Target, the sulfur carrier protein of Sulfobacillus thermosulfidooxidans: MRLIINGEPRDLPNVRTVKEMLDVLGVDHQTVAVMVNGEIIGRTDFDQAQVQESHTVEIVRFVGGG

Starting binder, a nanobody: EVQLVESGGGLVQPGGSLRLSCAASGRSDSILIDGWFRQAPGQEREFVALIARRSGSTDYSDSAKGRFTISRDNAKNTVYLQMNSLKPEDTGVYFCAALGPITSGVNYWGQGTQVTVSS

Modelled complex:
Amino acid sequence: MRLIINGEPRDLPNVRTVKEMLDVLGVDHQTVAVMVNGEIIGRTDFDQAQVQESHTVEIVRFVGGG
Amino acid sequence: EVQLVESGGGLVQPGGSLRLSCAASGRSDSILIDGWFRQAPGQEREFVALIARRSGSTDYSDSAKGRFTISRDNAKNTVYLQMNSLKPEDTGVYFCAALGPITSGVNYWGQGTQVTVSS
């Protein structure tokens, strides 16, 4: 699957959900906010929310614990 | 560069309401999300609410859902947090944030405003 992540095209095999995308990217889901096509994906929905071919994804790291 | 100033905190009884404001000065085209975070004494800062600048899409922590509403006035460059049905566990310093993409590393934080919920 090809996604546009923070402005860069990425090919991510076997990714269907936001959680799977973050896992493949090595991003701790507890440290980020994720937008897909401009819509914030609620963190309780990461396991269910799907990404699709050529979706635009923005990952925003927040230091909420800091 | 962006500077953020929170206001609207105070002492309120359980069940009460407060409206926090976050006035931004300066500009940054890389900011994607505005947010509210809070920190109780001896605790780590925790996420409360987020709003996407372009779409207006929002997300809330479990503790905020149904009680708090984040909003943004683009003309005033100001973000609000309406807090209803306040509880003692909501007590803490509330910070606003302007957050850029992970690739930019650009995050701005305010100095915080105290919210105390006490009977």
């Amino acid at each position: 699957m090809r996604l546009i992540i923070n402005g860069e095209p990425r090919d991510l095999p076997n990714v269907r959900t936001v959680k799977e995308m973050l896992d493949v990217l090595g991003v701790d889901h507890q440290t980020v906010a994720v937008m897909v096509n401009g819509e914030i994906i609620g963190r309780t929905d990461f396991d269910q929310a799907q990404v699709q071919e050529s979706h635009t994804v923005e990952i925003v790291r927040f230091v909420g614990g800091g | 560069e962006v500077q953020l100033v929170e206001s609207g905190g105070g002492l309120v009884q359980p069940g009460g309401s407060l409206r926090l404001s976050c006035a931004a000065s300066g500009r940054s085209d890389s900011i994607l999300i505005d947010g509210w975070f809070r920190q109780a004494p001896g605790q780590e800062r925790e996420f409360v609410a987020l709003i996407a600048r372009r779409s207006g899409s929002t997300d809330y922590s479990d503790s905020a859902k149904g009680r708090f509403t984040i909003s943004r006035d683009n003309a005033k460059n100001t973000v609000y947090l309406q807090m209803n049905s306040l509880k003692p566990e909501d007590t803490g310093v509330y910070f606003c944030a302007a957050l850029g993409p992970i690739t930019s590393g650009v995050n701005y934080w305010g100095q915080g405003t105290q919210v105390t919920v006490s009977s």

The site centres on a hydrophobic patch of target M35, I40, V60 and F62, bordered by N6, E39, E58 and R61. The binder's CDR1 rests on the patch, CDR2 follows the target's G38–I40 loop, CDR3 meets its I59–R61 strand, and framework residues F37 and F47 cover its F62. Numbering is sequential along each chain, not by an antibody scheme.

All structures and binding outcomes here are computed, not measured. Each trial makes substitutions in the parent, the best binder so far.

## Trial 1: S57I and D59Q

In CDR2, S57 hydrogen-bonds to target E39 and the I40 backbone, while D59 rests against target I40. As the model sees it, S57I with D59Q is a large loss for binding. No reliable complex emerges, possibly because isoleucine lacks serine's hydrogen-bonding hydroxyl. The parent stays.

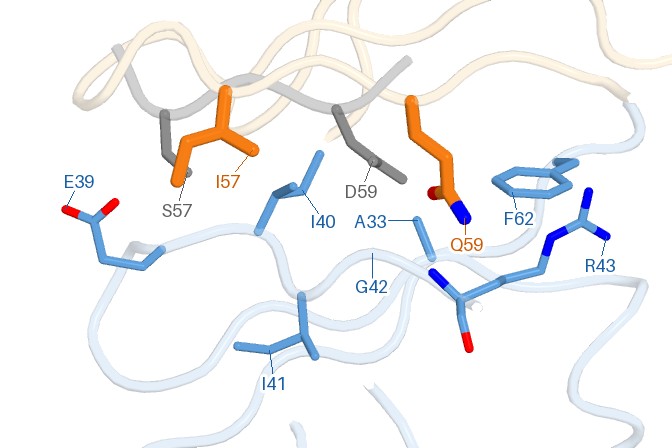
S57I and D59Q near target E39, I40 and R43, with old side chains gray, new ones orange and target residues blue. These views use one predicted model apiece and draw its polar contacts as dashes; the text goes by what most predictions agree on, which may be fewer bonds.

## Trial 2: D59G and L99A

D59G removes a side chain lying on target I40, and L99A shortens a CDR3 residue covering target V60 and F62. Set against the parent, the variant has inferior predicted binding and is dropped. G59 only grazes I40, and A99 keeps F62 but loses V60. Other binder residues close around F62, apparently without making up for the lost packing.

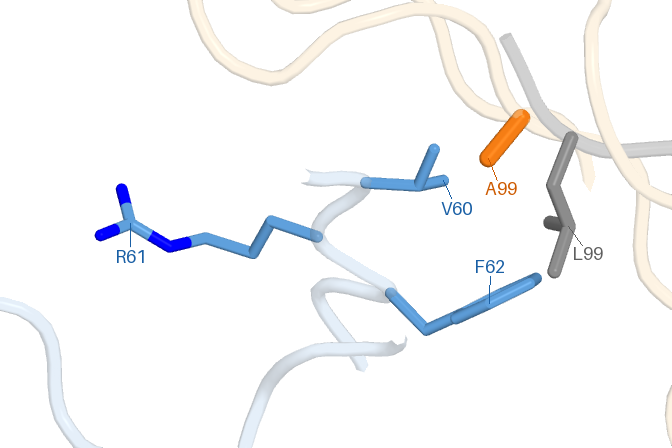
L99A beside target V60, R61 and F62.

## Trial 3: G100R and P101H

In CDR3, G100 skims target V60 and R61, and P101 skims target N6 and E58–V60. The predicted consequence of G100R with P101H is a gain in binding, and the variant becomes the parent. R100 forms a backbone-to-backbone hydrogen bond with target R61, while H101 lies against target N6 and E58 and hydrogen-bonds to E58. Although binder L99 loses its packing, the loop seems better matched to the strand and its polar neighbours. Neither substitution can be credited alone.

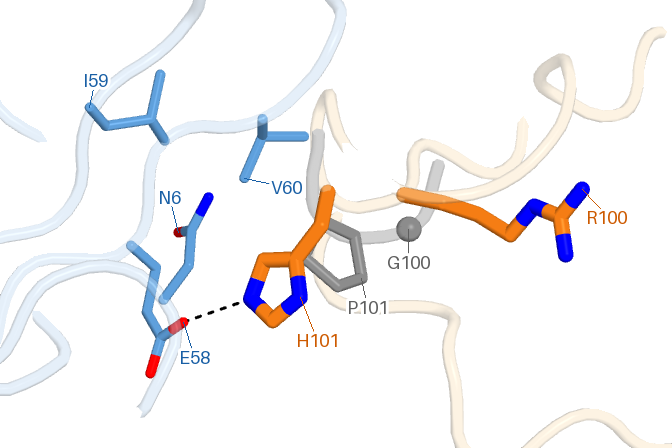
G100R and P101H beside target N6, E58, I59 and V60.

## Trial 4: L32F and N107F

L32 in CDR1 contacts target M35 and V60. N107 in CDR3 leans on target R61 and hydrogen-bonds to its backbone. Grafting L32F and N107F onto the parent greatly loosens its predicted grip, so the pair is discarded. The binder shifts: F32 keeps only M35, F107 makes little contact, and CDR2 loses hydrogen bonds to target G38 and E39. Phenylalanine cannot supply asparagine's side-chain hydrogen bond, which may unseat the binder.

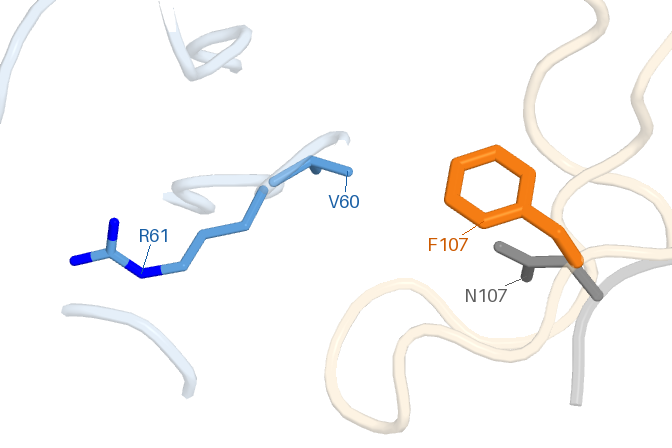
N107F near target V60 and R61, with the old binder laid onto the new pose.

## Trial 5: R100Y and G105W

R100 pairs with the backbone of target R61, a residue that G105 only brushes. In the model's view, R100Y with G105W is a large loss for binding. Y100 loses the backbone bond, W105 finds no lasting contact, and binder S104 also lets go of R61. The bulky rings probably disturb the shape of CDR3. The parent is retained.

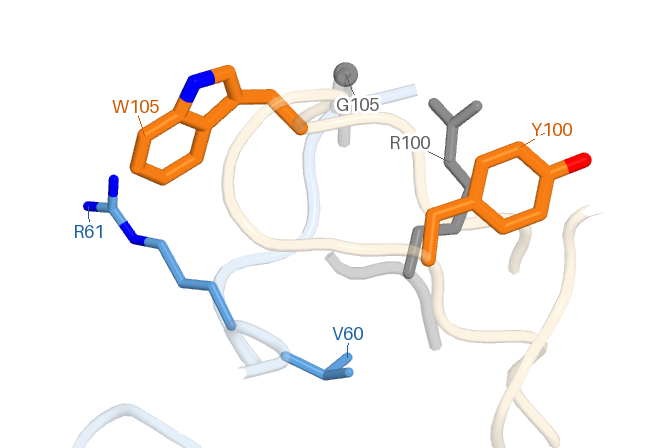
R100Y and G105W near target V60 and R61.

## Trial 6: I102M and N107H

I102 lies across target I59, V60 and R61, with backbone hydrogen bonds to I59 and R61, and N107 also holds R61. The I102M, N107H variant is predicted to bind less well than the parent and is set aside. H107 keeps the hydrogen bond to R61, but M102 scarcely reaches the target and binder R100 loses its backbone pairing. Branched isoleucine may seat the loop in a way that a new salt bridge from binder D59 to target R43 cannot replace.

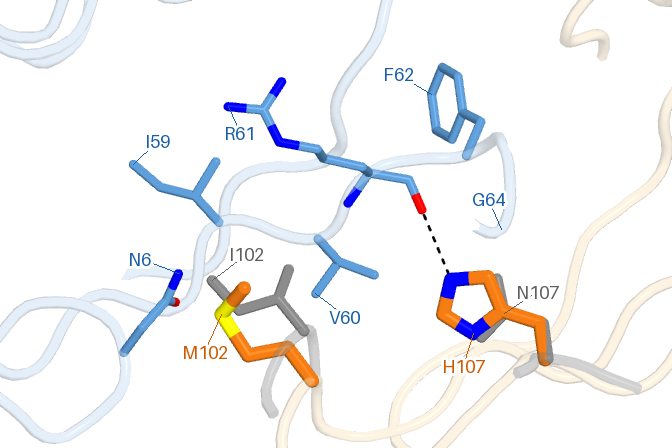
I102M and N107H near target I59, V60 and R61, with the old binder laid onto the new pose.

## Trial 7: R54H and S57F

R54 has no stable target contact, whereas S57 bonds to target E39 and I40. For R54H with S57F, the computed consequence is a large loss of binding. The binder cannot be placed with confidence, so it is only an inference that a large nonpolar ring suits position 57 poorly. Neither substitution is kept.

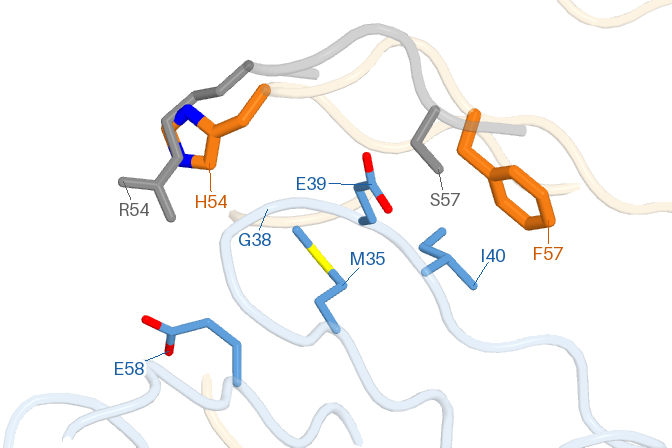
R54H and S57F near target M35, G38, E39 and I40.

## Trial 8: I51T and S57K

I51 grazes target I40, close to the hydrogen bonds made by binder S57. Putting I51T and S57K into the parent sharply weakens its modelled hold, and the parent stands. Again there is no dependable pose. Lysine could in principle pair with target E39, but may be too long for a spot that serine fits.

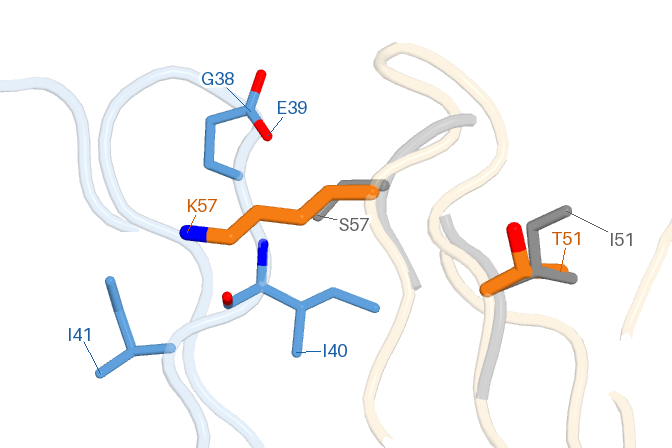
I51T and S57K near target G38, E39 and I40, with the variant laid onto the parent's pose.

## Trial 9: S55N and T58I

S55 hydrogen-bonds to the backbone of target G38, and T58 lightly touches target I40. The model reads S55N with T58I as a loss for binding, and both are dropped. N55 keeps the bond and adds packing on G38, while I58 stays peripheral. The contacts do not explain the loss.

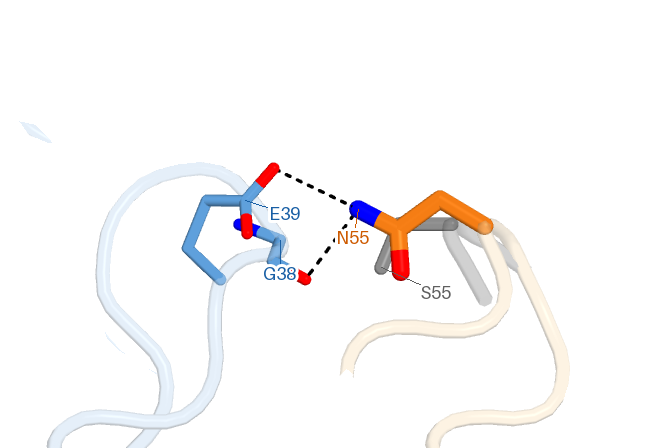
S55N beside target G38 and E39.

## Trial 10: A52S and R100S

A52 sits against target I40, and R100 pairs with the target R61 backbone. Compared with the parent, the A52S, R100S variant has weaker predicted binding and is not kept. Both contacts survive, and S52 adds a hydrogen bond to the target G38 backbone. The cost may lie nearby, where binder S57 loses its bond to target E39 and binder S104 its bond to R61.

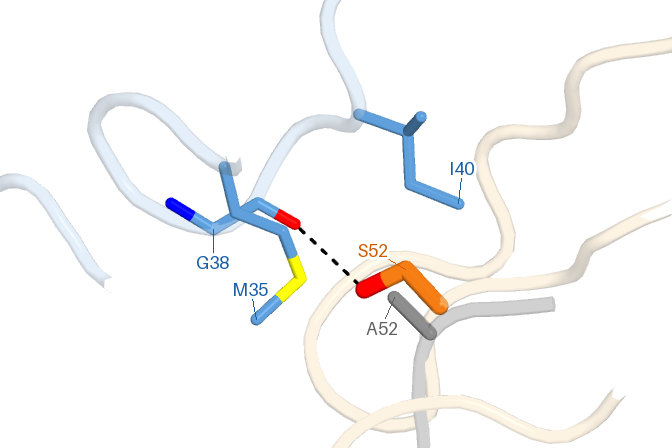
A52S beside target M35, G38 and I40.

## Trial 11: L32F and S104T

L32 rests on target M35 and V60, and the S104 backbone hydrogen-bonds to target R61. The modelled effect of L32F with S104T is a gain in binding, making this the parent. F32 spans target M35 and E58, T104 has no persistent contact, and binder L99 regains V60. The broader ring plausibly covers this edge of the patch better, though its effect is not isolated. This also points to N107F as the likelier culprit in trial 4.

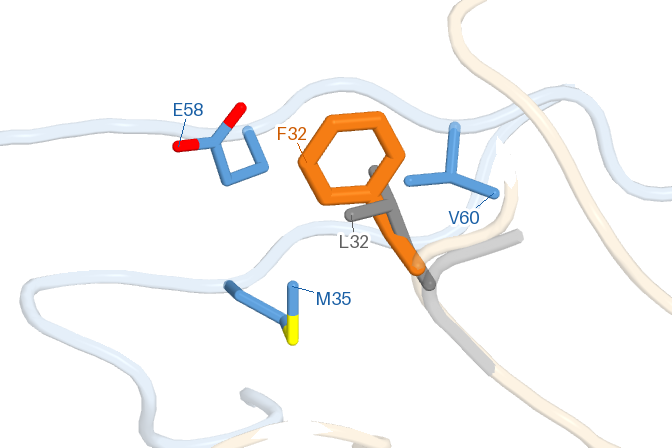
L32F beside target M35, E58 and V60.

## Trial 12: I102E and G105E

I102 holds the target's I59–R61 strand, while G105 brushes R61. Adding I102E and G105E greatly loosens the parent's predicted grip, and both are rejected. Neither glutamate engages the target steadily, despite the positive charge of R61, and binder R100 loses its backbone pairing. A carboxylate is probably a poor replacement for isoleucine on this hydrophobic surface.

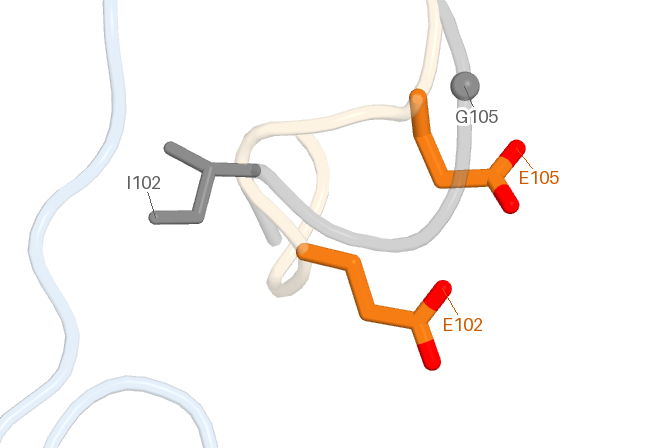
I102E and G105E, with the old binder laid onto the new pose and no target residue near enough to draw.

## Trial 13: L99M and V106L

L99 contacts target V60, and V106 only just reaches target R61. By the model's account, L99M with V106L is a gain for binding, and both are carried forward. M99 covers target V60 and F62, and L106 lies against R61. Extra nonpolar reach is the likely benefit, consistent with the loss when position 99 is shortened in trial 2.

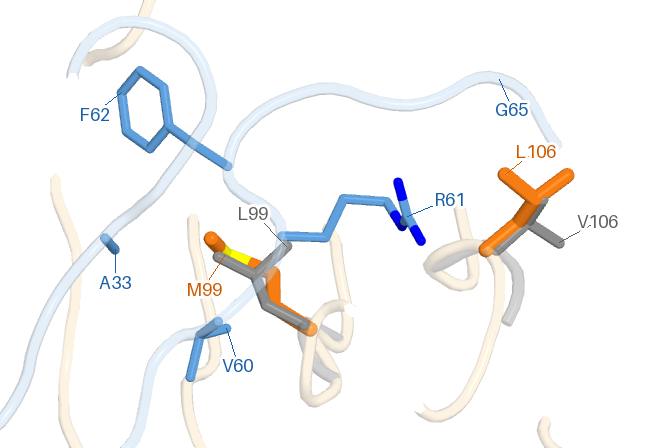
L99M and V106L beside target V60, R61 and F62.

## Trial 14: S57N and G105M

S57 bonds to target E39 and I40, and the G105 backbone now bonds to target R61. Against the parent, the S57N, G105M variant has far inferior predicted binding and is discarded. N57 retains the I40 bond but loses the one to E39, and M105 merely grazes R61. Either missing hydrogen bond could contribute, and both positions may need a small residue.

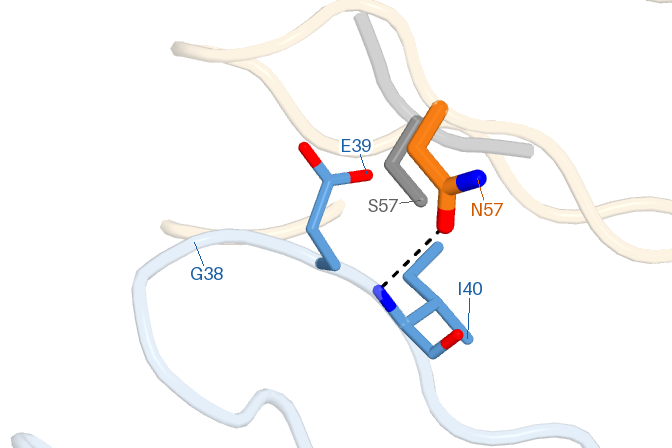
S57N beside target G38, E39 and I40.

## Trial 15: I31V and R100G

I31 in CDR1 makes no consistent target contact, and R100 pairs with the target R61 backbone. The predicted result of I31V with R100G is a large loss of binding, so the parent remains. V31 stays off the target and G100 keeps the pairing, but binder F32, H101 and L106 lose interactions with target E58, N6 and R61, respectively. Arginine may support the loop's shape indirectly, although I31V could share the blame.

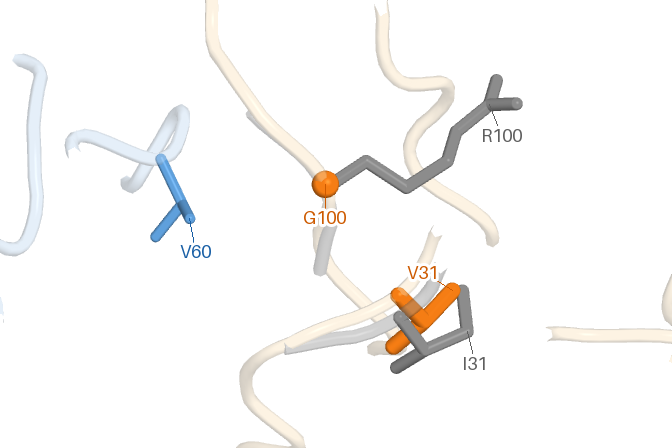
I31V and R100G, shown with target V60.

## Trial 16: F32M and A52K

F32 covers target M35 and E58, and A52 abuts target I40. Introducing F32M and A52K severely weakens the parent's computed hold, and neither is kept. No trustworthy pose is available. A long, charged lysine may not fit where alanine meets I40, but the loss of the ring could also matter.

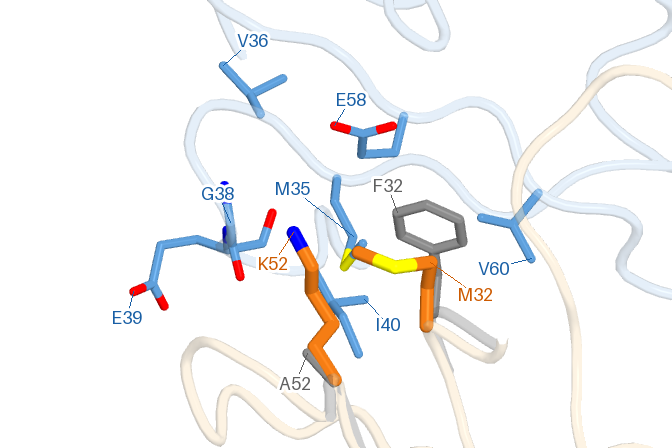
F32M and A52K near target M35, I40 and E58, with the variant laid onto the parent's pose.

## Final design

The best design comes from trial 13 and carries L32F, L99M, G100R, P101H, S104T and V106L. It is predicted to bind far better than the start, with a confidently modelled interface.

Final sequence: EVQLVESGGGLVQPGGSLRLSCAASGRSDSIFIDGWFRQAPGQEREFVALIARRSGSTDYSDSAKGRFTISRDNAKNTVYLQMNSLKPEDTGVYFCAAMRHITTGLNYWGQGTQVTVSS

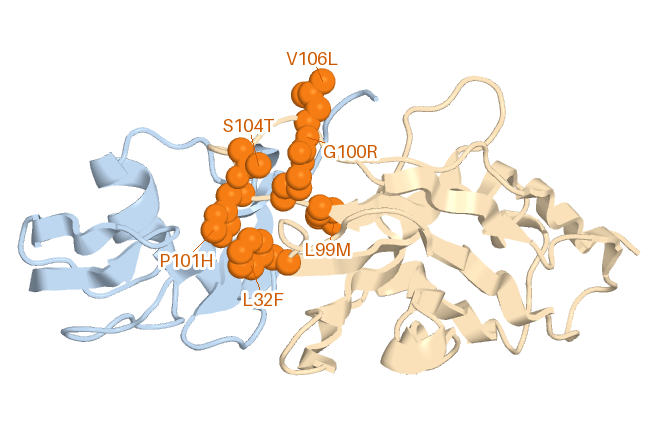
The final complex, with the target pale blue, the binder pale orange and side chains that differ from the start as orange spheres.

## What the target wants

The predictions favor nonpolar cover over target M35, I40, V60 and F62, supplied by binder F32, I33, F37, F47, L50 and M99. Along the target strand, they favor backbone pairing through binder R100 and I102, with arginine retained at 100, a branched hydrophobic side chain at 102, and histidine at 101 bonding to target N6 and E58. Target R61 is met by leucine packing at 106 and an asparagine hydrogen bond at 107.

Against the target's G38–I40 loop, they favor small residues: alanine at 52 and hydrogen-bonding serines at 55 and 57. Every variant replacing binder S57 or G105 is predicted to bind much worse. Other changes to avoid are lysine at 52, a shorter side chain at 99, negative charge at 102 and a ring at 107. Because the substitutions come in pairs, these single-position preferences remain inferences.